Target, a DUF3227 domain-containing protein from Candidatus Bathyarchaeota archaeon: MKNKEFDEILLQVIEQSFAQIGRSMGKVVYHYLERDFSVSRKRIPMNTRTFSACLKAIFGEGTQVLIEMLIVEKLYAEIDTRLQTREDYNFSDYVKKARKIYITKK

Starting binder, a nanobody (VHH) of 122 residues: QVQLQESGGGSVQPGGSLTLSCAASGYTPGISLMGWFRQAPGKENEGVAAIYIEGGYTTYADSVKGRFTISRDNAKDTVYLRMNSLKPEDTAIYYCASIARDPYTRPVNLYWGQGTQVTVSS

Folding the sequences together gives this model.
């Protein structure tokens, strides 16, 4: 299903983004996400607001946003779509839009 | 590939100011975002400020809002970080970072400069 395919793309892109910032970053984030927010790694695609809140809690807002934009840029590139930034969009908004685009593709 | 070169680091007393610059070269049309991270001794990397090439939007870490300003030269692939009201806690190696598309393989990558030291002490 295209929803399951999109979830796997998003998880892959998140992992790639963490690896580029720091070798152990994924381990740290996934640990705290599960411990403090009760979200396992595989459930991130359905819990993007919570994922974003976890990044803010660990790293603060500035770092959270930089990490999220790396993820968003990689995500839109992976689904072969031009990213158009919007001031009113948060991380979940970008992911929701990307999912809709991917699912309606031929 | 993108290469990044920082400059402008140095030592300053608390309350002082410094301006960092970061010049990008190589395949610069693929750059979507430029900004700074910093690493203090014994701490993890912290994102400091970034500027989106499309739209020119800026973002800042809470710890530097109101004190630091990121800007971009319109005609060049160069960004600046003006740092005012510097505190000892701002002491770190500051790294320029860039999010950019690779022209051949088309992945989006994060590129880093070599870093420039900022020291804030009496």
């Amino acid at each position: 299903m295209k929803n399951k395919e999109f979830d796997e793309i998003l998880l892959q892109v998140i992992e790639q983004s963490f690896a580029q910032i720091g070798r152990s970053m994924g381990k740290v984030v996934y640990h705290y996400l599960e411990r403090d927010f009760s979200v396992s790694r595989k459930r991130i695609p359905m819990n993007t607001r919570t994922f974003s809140a976890c990044l803010k809690a660990i790293f603060g807002e500035g770092t959270q946003v930089l990490i999220e934009m790396l993820i968003v840029e990689k995500l839109y590139a992976e689904i072969d779509t031009r990213l158009q930034t919007r001031e009113d969009y948060n991380f979940s908004d970008y992911v929701k839009k990307a999912r809709k685009i991917y699912i309606t593709k031929k | 590939q993108v290469q990044l070169q920082e400059s402008g680091g140095g030592s300053v007393q608390p309350g002082g100011s410094l301006t960092l610059s970061c010049a990008a070269s190589g395949y610069t049309p693929g750059i979507s975002l430029m900004g700074w991270f910093r690493q203090a001794p014994g701490k993890e990397n912290e994102g400091v400020a970034a500027i989106y090439i499309e739209g020119g939007y800026t973002t800042y870490a809470d710890s530097v809002k109101g004190r630091f300003t990121i800007s971009r030269d319109n005609a060049k692939d160069t960004v600046y970080l003006r740092m005012n009201s510097l505190k000892p806690e701002d002491t770190a190696i500051y790294y320029c970072a860039s999010i950019a598309r690779d022209p051949y393989t088309r992945p989006v990558n994060l590129y880093w400069g070599q870093g420039t030291q900022v020291t804030v002490s009496s």

The site is mostly helical. Target I21, V65, L66, M69 and L70 form a hydrophobic patch, accompanied by polar Q20 and T63, charged E61, E73 and K74, and a loop carrying R82 to E87. Numbering runs sequentially along each chain and follows no antibody scheme. Nothing here is measured: all structures and effects are predictions.

In the starting binder, L33 (CDR1) and Y52 (CDR2) rest on target M69, while framework F37 and CDR2 A50 cover target L66. From CDR3, I99, V108 and L110 lie across target Q20, I21, M69, L70, E73 and K74. Each trial makes substitutions in the template, the best binder so far, and is compared with it.

## Trial 1: positions 57, 107 and 109

After Y to R at position 57, P to S at position 107 and N to D at position 109, the interface is predicted to be more stable. Binder D109 keeps the hydrogen bond to target Q20 and adds a salt bridge to target K74, while binder W112 gains a hydrogen bond to the Q20 backbone. Binder R57 lies against target E87 as the tyrosine did, and position 107 has no lasting contact either way. The new charge pair is the likeliest cause, though it is not tested alone. All three substitutions enter the template.

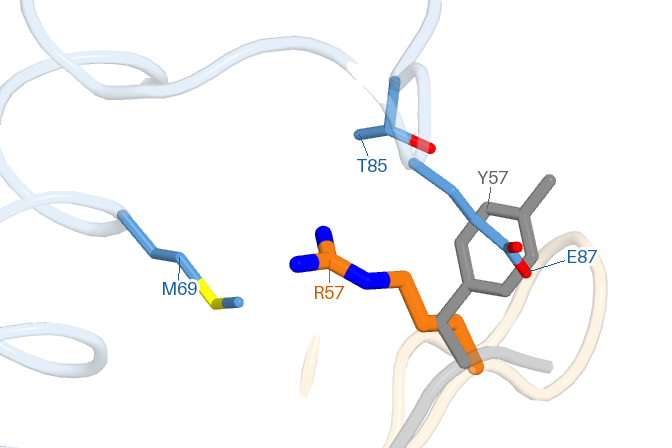
Y to R at position 57 beside target M69, T85 and E87, with the old side chain gray, the new one orange and target residues blue. Here and below, any dashes link polar atoms that lie close in one sampled model; some don't hold up in repeat predictions, and the text doesn't count them.

## Trial 2: positions 57 and 99

On this prediction, R to F at position 57 with I to K at position 99 would make binding much weaker. The binder can no longer be placed reliably, so the new contacts are unknown. In the template, R57 meets target E87 and I99 covers target L70 and E73. Burying a lysine beside L70 could be costly even with E73 nearby, but the loss of R57 may also matter. Neither substitution is kept.

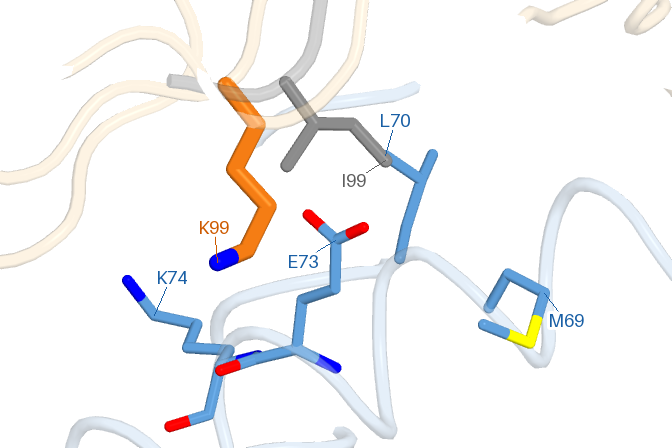
I to K at position 99, with target M69, L70, E73 and K74.

## Trial 3: positions 32, 54 and 109

Consider S to W at position 32, E to D at position 54 and D to S at position 109, which together greatly worsen predicted binding. No dependable complex emerges, and the template stands. Three polar links to the target are put at risk: the hydrogen bond from S32 to E73, and the salt bridges from E54 to R82 and from D109 to K74. Added bulk, shorter reach and lost charge could each contribute.

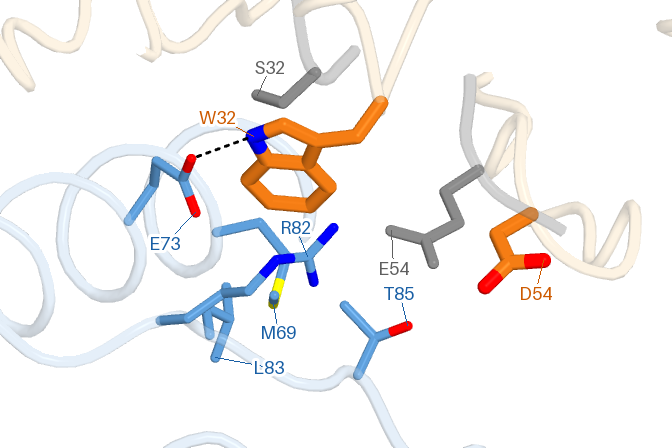
S to W at position 32 and E to D at position 54, near target M69, E73 and R82.

## Trial 4: positions 52 and 57

With Y to G at position 52 and R to L at position 57, computed binding is down against the template. Binder Y52 lies on target M69 and T85, whereas glycine holds neither. Binder L57 meets target M69 in place of E87. Farther away, target Q20 loses its packing with binder L110 and its hydrogen bond from binder W112, which suggests that the whole binder shifts. The pair is dropped.

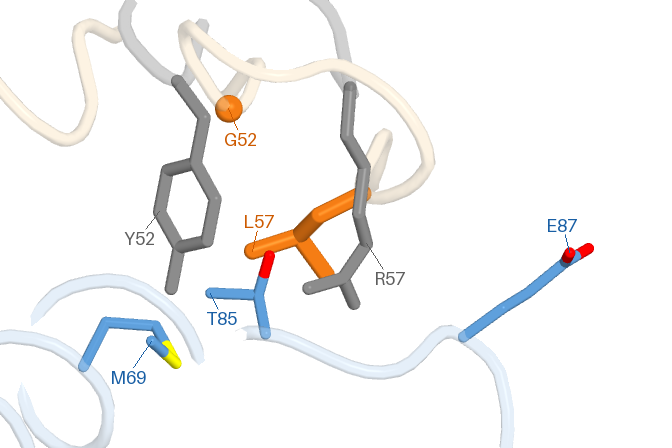
Y to G at position 52 and R to L at position 57, with target M69, T85 and E87.

## Trial 5: positions 50 and 52

After A to G at position 50 and Y to L at position 52, the modelled interface is about as stable as before. Binder G50 only grazes target L66, and binder L52 brushes target M69 and gives up T85. The contacts do not explain why this thinner packing costs so little. The template is unchanged.

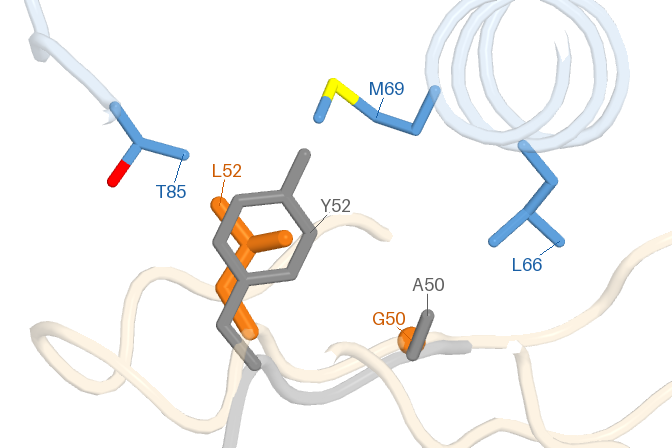
A to G at position 50 and Y to L at position 52, with target L66, M69 and T85.

## Trial 6: positions 59 and 110

On this prediction, T to V at position 59 with L to T at position 110 would make binding weaker. Binder V59 keeps target V65 and adds L66. Binder T110 gains a hydrogen bond to target Q20 but no longer covers I21 and L70. The contact of binder F37 with target L66 also goes, as does the salt bridge from binder D109. A small polar residue seems a poor exchange for leucine over hydrophobic surface, and neither substitution is kept.

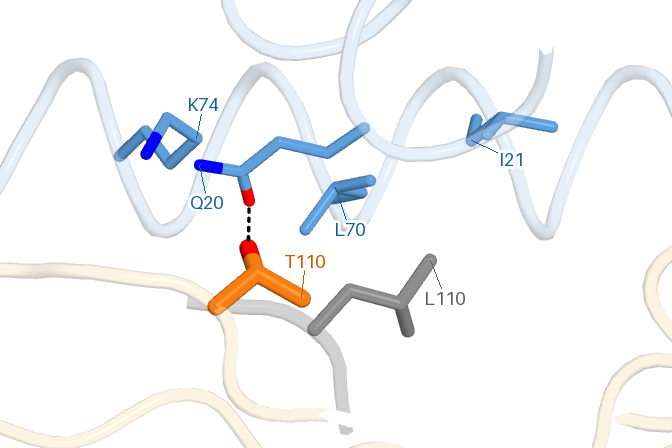
L to T at position 110, with target Q20, I21, L70 and K74.

## Trial 7: positions 33 and 108

Consider L to V at position 33 and V to L at position 108, which sharply worsen predicted binding. Both look conservative, yet the binder finds no convincing placement, so the template stays. There, L33 touches target M69, while V108 fits against target E73 and K74 and makes a backbone hydrogen bond to K74. Leucine branches farther from the backbone than valine and might upset that close fit, although this pair cannot establish it.

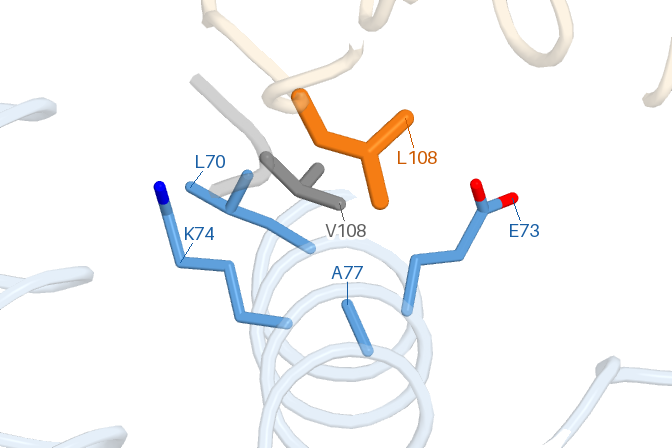
V to L at position 108, with target L70, E73, K74 and A77.

## Trial 8: positions 52 and 106

With Y to A at position 52 and R to L at position 106, predicted binding falls below that of the template. Alanine loses the tyrosine's contacts with target M69 and T85. Binder R106 gives up a salt bridge to target D80, leaving a leucine that just skims target A77. Either loss could account for the drop, and both substitutions are discarded.

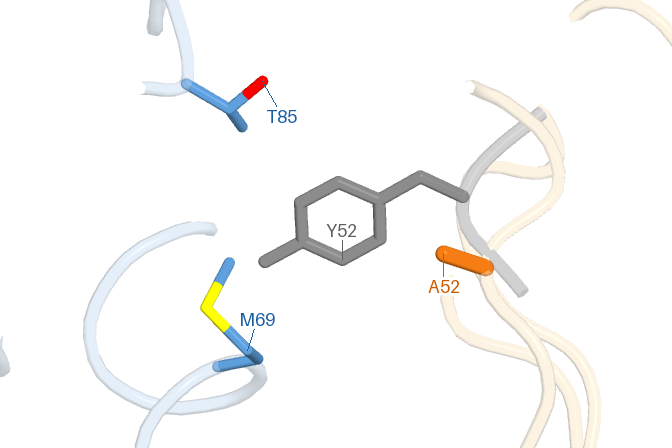
Y to A at position 52, with target M69 and T85.

## Trial 9: positions 32 and 59

After S to N at position 32 and T to V at position 59, the interface is expected to be about as stable as before. Binder N32 preserves the hydrogen bond to target E73 and adds some packing, while binder V59 sits on target V65 as threonine does. The template is retained. Since V59 appears harmless here, T110 becomes the likelier cause of the decline in trial 6.

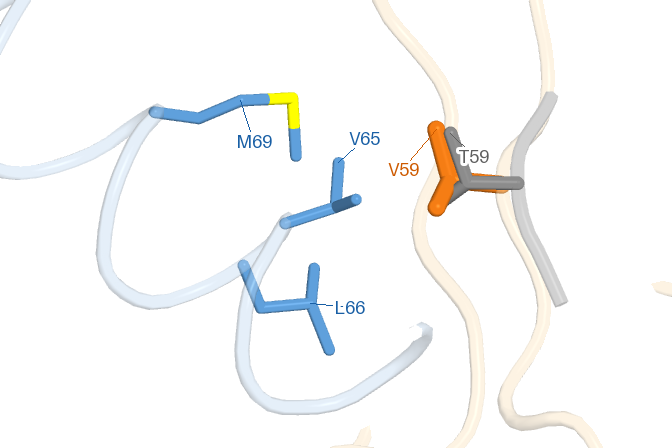
T to V at position 59, with target V65, L66 and M69.

## Trial 10: positions 108 and 109

On this prediction, V to I at position 108 with D to K at position 109 would weaken binding. Binder I108 keeps the valine's contacts and also reaches target A77. Binder K109 loses both the hydrogen bond to target Q20 and the salt bridge to target K74. Placing a positive charge near K74 is the more plausible problem. Neither substitution goes forward.

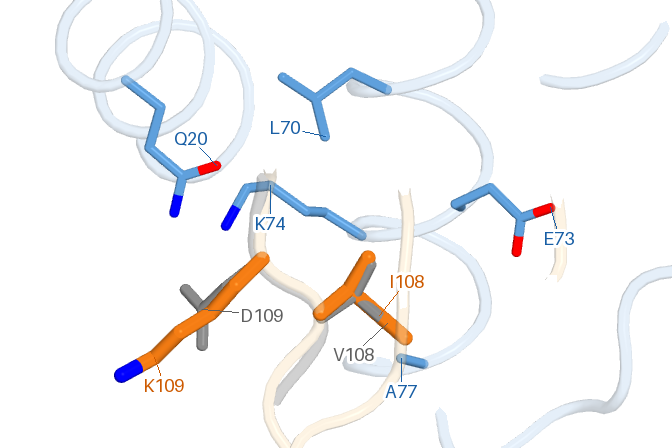
V to I at position 108 and D to K at position 109, near target Q20, E73, K74 and A77.

## Trial 11: positions 33 and 52

Consider L to V at position 33 and Y to R at position 52, which greatly improve predicted binding. Binder R52 still lies along target T85, but trades packing on M69 for a salt bridge with target E73. Arginine appears to suit this spot because its long stem can pack while its tip reaches the acid. Binder V33 stays on M69, which casts more suspicion on L108 in trial 7. Both substitutions join the template.

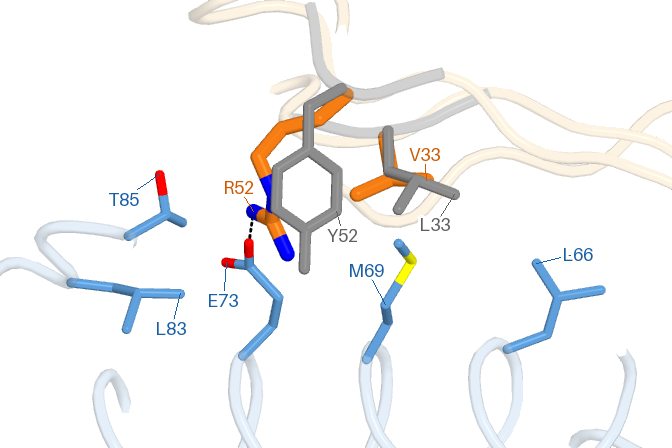
L to V at position 33 and Y to R at position 52, near target M69, E73 and T85.

## Trial 12: positions 29 and 52

With P to G at position 29 and R to Y at position 52, computed binding is down against the template. The restored tyrosine rests on target M69 and T85, and binder A50 also reaches M69, but the salt bridge to target E73 is gone. Position 29 has no persistent target contact in either form. This supports R52 as the source of the previous gain, though glycine could also loosen CDR1. The template keeps P29 and R52.

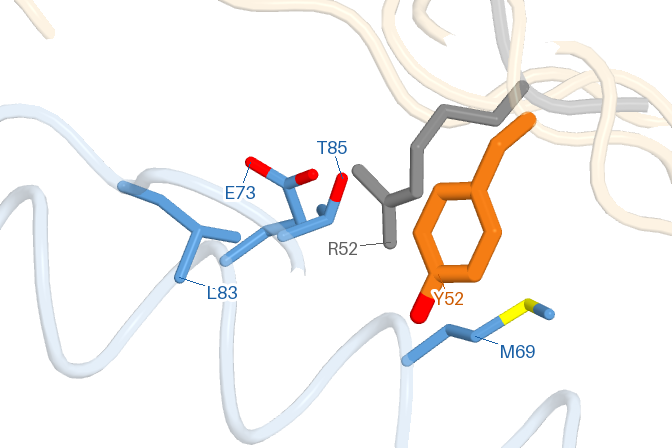
R to Y at position 52, with target M69, E73, L83 and T85.

## Trial 13: positions 33 and 99

After V to F at position 33 and I to A at position 99, the modelled interface is more stable. Binder F33 extends from target M69 to L70 and E73, the surface that I99 covered, while A99 makes only glancing contact with L70. Binder S32 gains packing on E73, and binder A50 and R52 on M69. The ring seems to fill the room that alanine leaves, so the substitutions may depend on each other. Both enter the template.

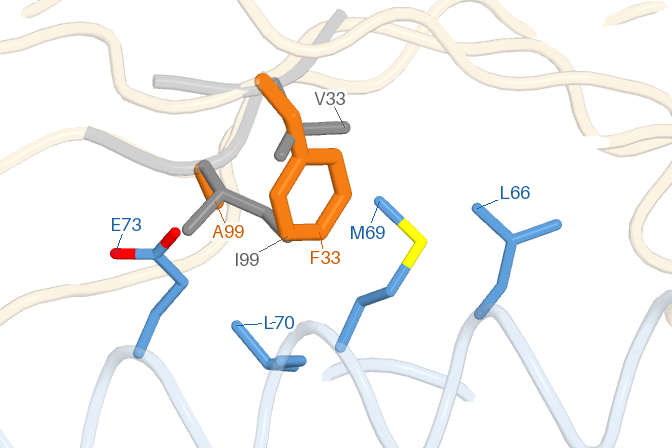
V to F at position 33 and I to A at position 99, with target L66, M69, L70 and E73.

## Trial 14: positions 50 and 57

On this prediction, A to Y at position 50 with R to Y at position 57 would make binding far weaker. Binder Y50 keeps target L66 but touches V65 in place of M69. Binder Y57 still meets target E87, now without a complementary charge. Because the starting binder accommodates Y57, crowding at position 50 is the stronger suspect, though the contacts change little for so large a drop. The template stands.

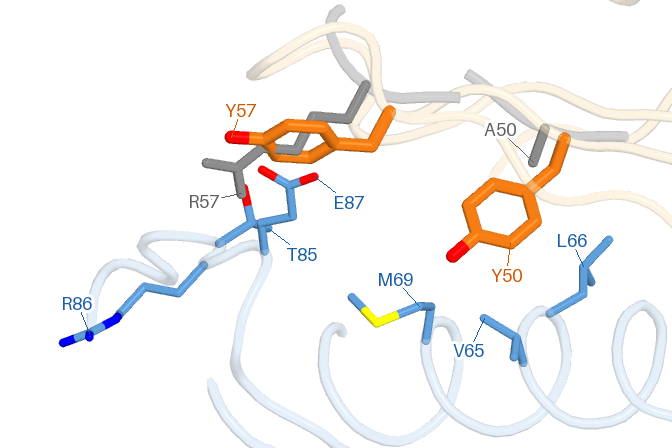
A to Y at position 50 and R to Y at position 57, near target V65, L66, M69 and E87.

## Trial 15: positions 32, 33 and 108

Consider S to R at position 32, F to Y at position 33 and V to L at position 108, which severely worsen predicted binding. No trustworthy arrangement results, and the set is dropped. All three template residues press against target E73, so there may be little room for a long arginine or an extra hydroxyl. L108 again accompanies a large loss, but again with other substitutions present.

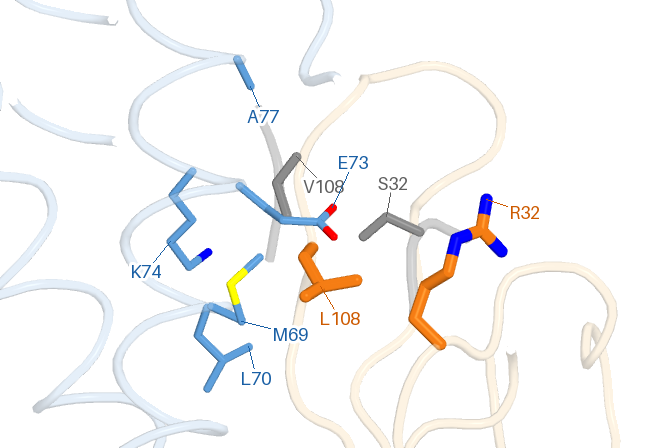
S to R at position 32 and V to L at position 108, near target M69, E73, K74 and A77.

## Trial 16: positions 50 and 107

With A to D at position 50 and S to P at position 107, computed binding is far below that of the template. The binder's placement becomes uncertain, and neither substitution is kept. Binder S107 only brushes target E78, and proline is the starting residue there. Binder A50, however, sits on target L66 and M69, where an aspartate would probably shed water without finding a partner for its charge.

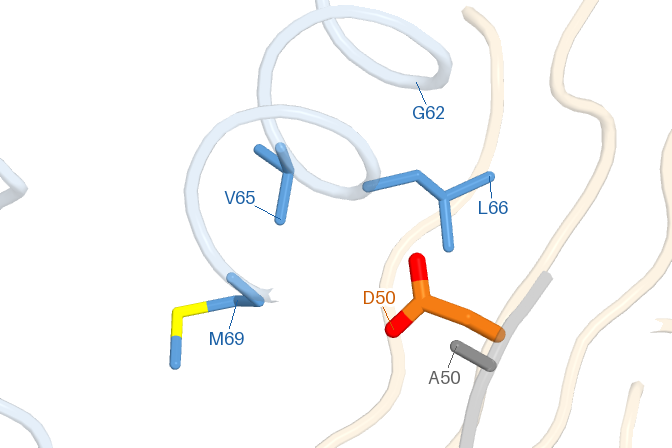
A to D at position 50, with target G62, V65, L66 and M69.

## Trial 17: positions 33 and 109

After F to L at position 33 and D to N at position 109, the interface is predicted to be less stable. Both restore starting residues: L33 reaches only target M69, and N109 holds target Q20 but loses the salt bridge to K74. Binder S32 and A50 lose some packing and binder E54 parts from target R82. A new hydrogen bond from binder S107 to target E78 apparently does not compensate. The template stays.

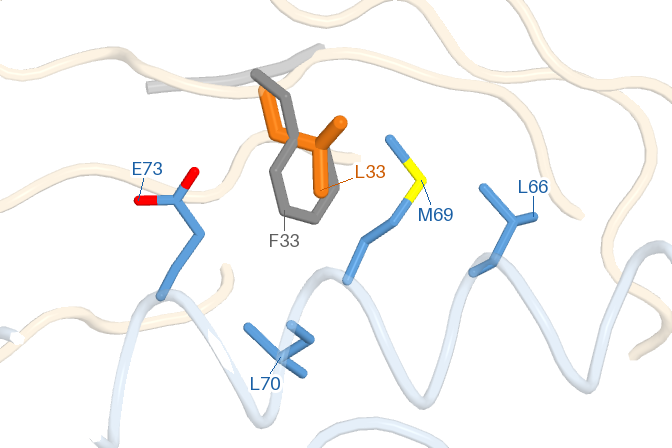
F to L at position 33, with target L66, M69, L70 and E73.

## Trial 18: positions 52 and 109

On this prediction, R to M at position 52 with D to E at position 109 would make binding weaker. Binder E109 retains the links to target Q20 and K74. Binder M52 keeps target M69 but loses T85 and the E73 salt bridge, and binder A50 slips off M69. This suggests that a long side chain without the charge cannot replace arginine. The pair is not adopted.

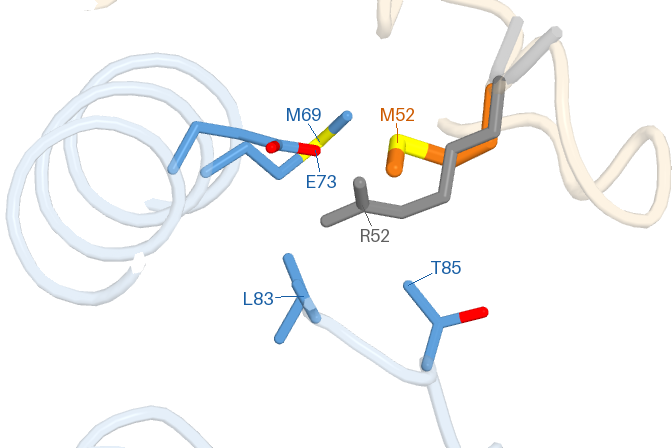
R to M at position 52, with target M69, E73, L83 and T85.

## Trial 19: positions 33 and 107

Consider F to G at position 33 and S to N at position 107, which make predicted binding much worse. The complex is too uncertain to show new contacts. Binder S107 is peripheral, whereas removing F33, with only alanine at position 99, would probably leave a hollow over target M69, L70 and E73. The template is unchanged.

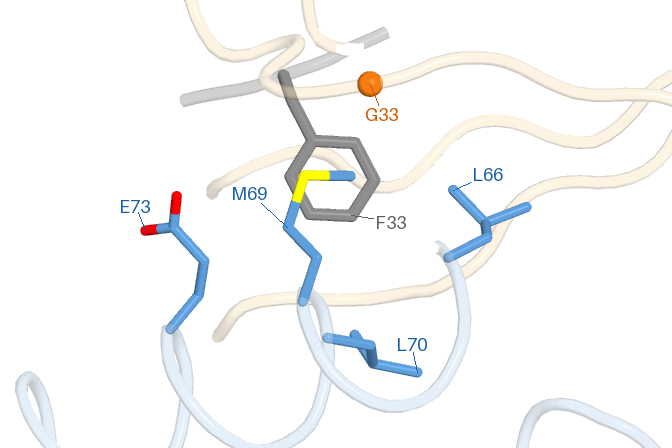
F to G at position 33, with target L66, M69, L70 and E73.

## The resulting binder and the site's preferences

The best design is the template from trial 13, predicted to bind far better than the start. It carries the new residues F33, R52, R57, A99, S107 and D109.

Final sequence: QVQLQESGGGSVQPGGSLTLSCAASGYTPGISFMGWFRQAPGKENEGVAAIRIEGGRTTYADSVKGRFTISRDNAKDTVYLRMNSLKPEDTAIYYCASAARDPYTRSVDLYWGQGTQVTVSS

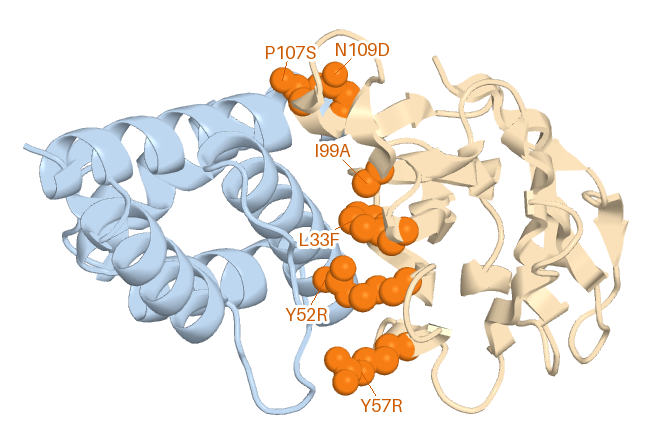
The whole final complex, with the target pale blue, the binder pale orange and side chains that differ from the start as orange spheres.

The predictions favor close hydrophobic cover of target L66, M69 and L70. On the binder, that means phenylalanine at 33 paired with alanine at 99, a small uncharged residue at 50 and leucine at 110, with valine at 108 fitting against target E73 and K74. Around this core they favor complementary charges, chiefly binder R52 for target E73 and binder D109 for target K74, with binder E54 meeting target R82.

They disfavor charge at binder position 50 or 99, bulk at 50, glycine at 33, leucine at 108, threonine at 110 and loss of the charge at 52 or 109. Every trial combines substitutions, so these preferences for single positions remain inferences.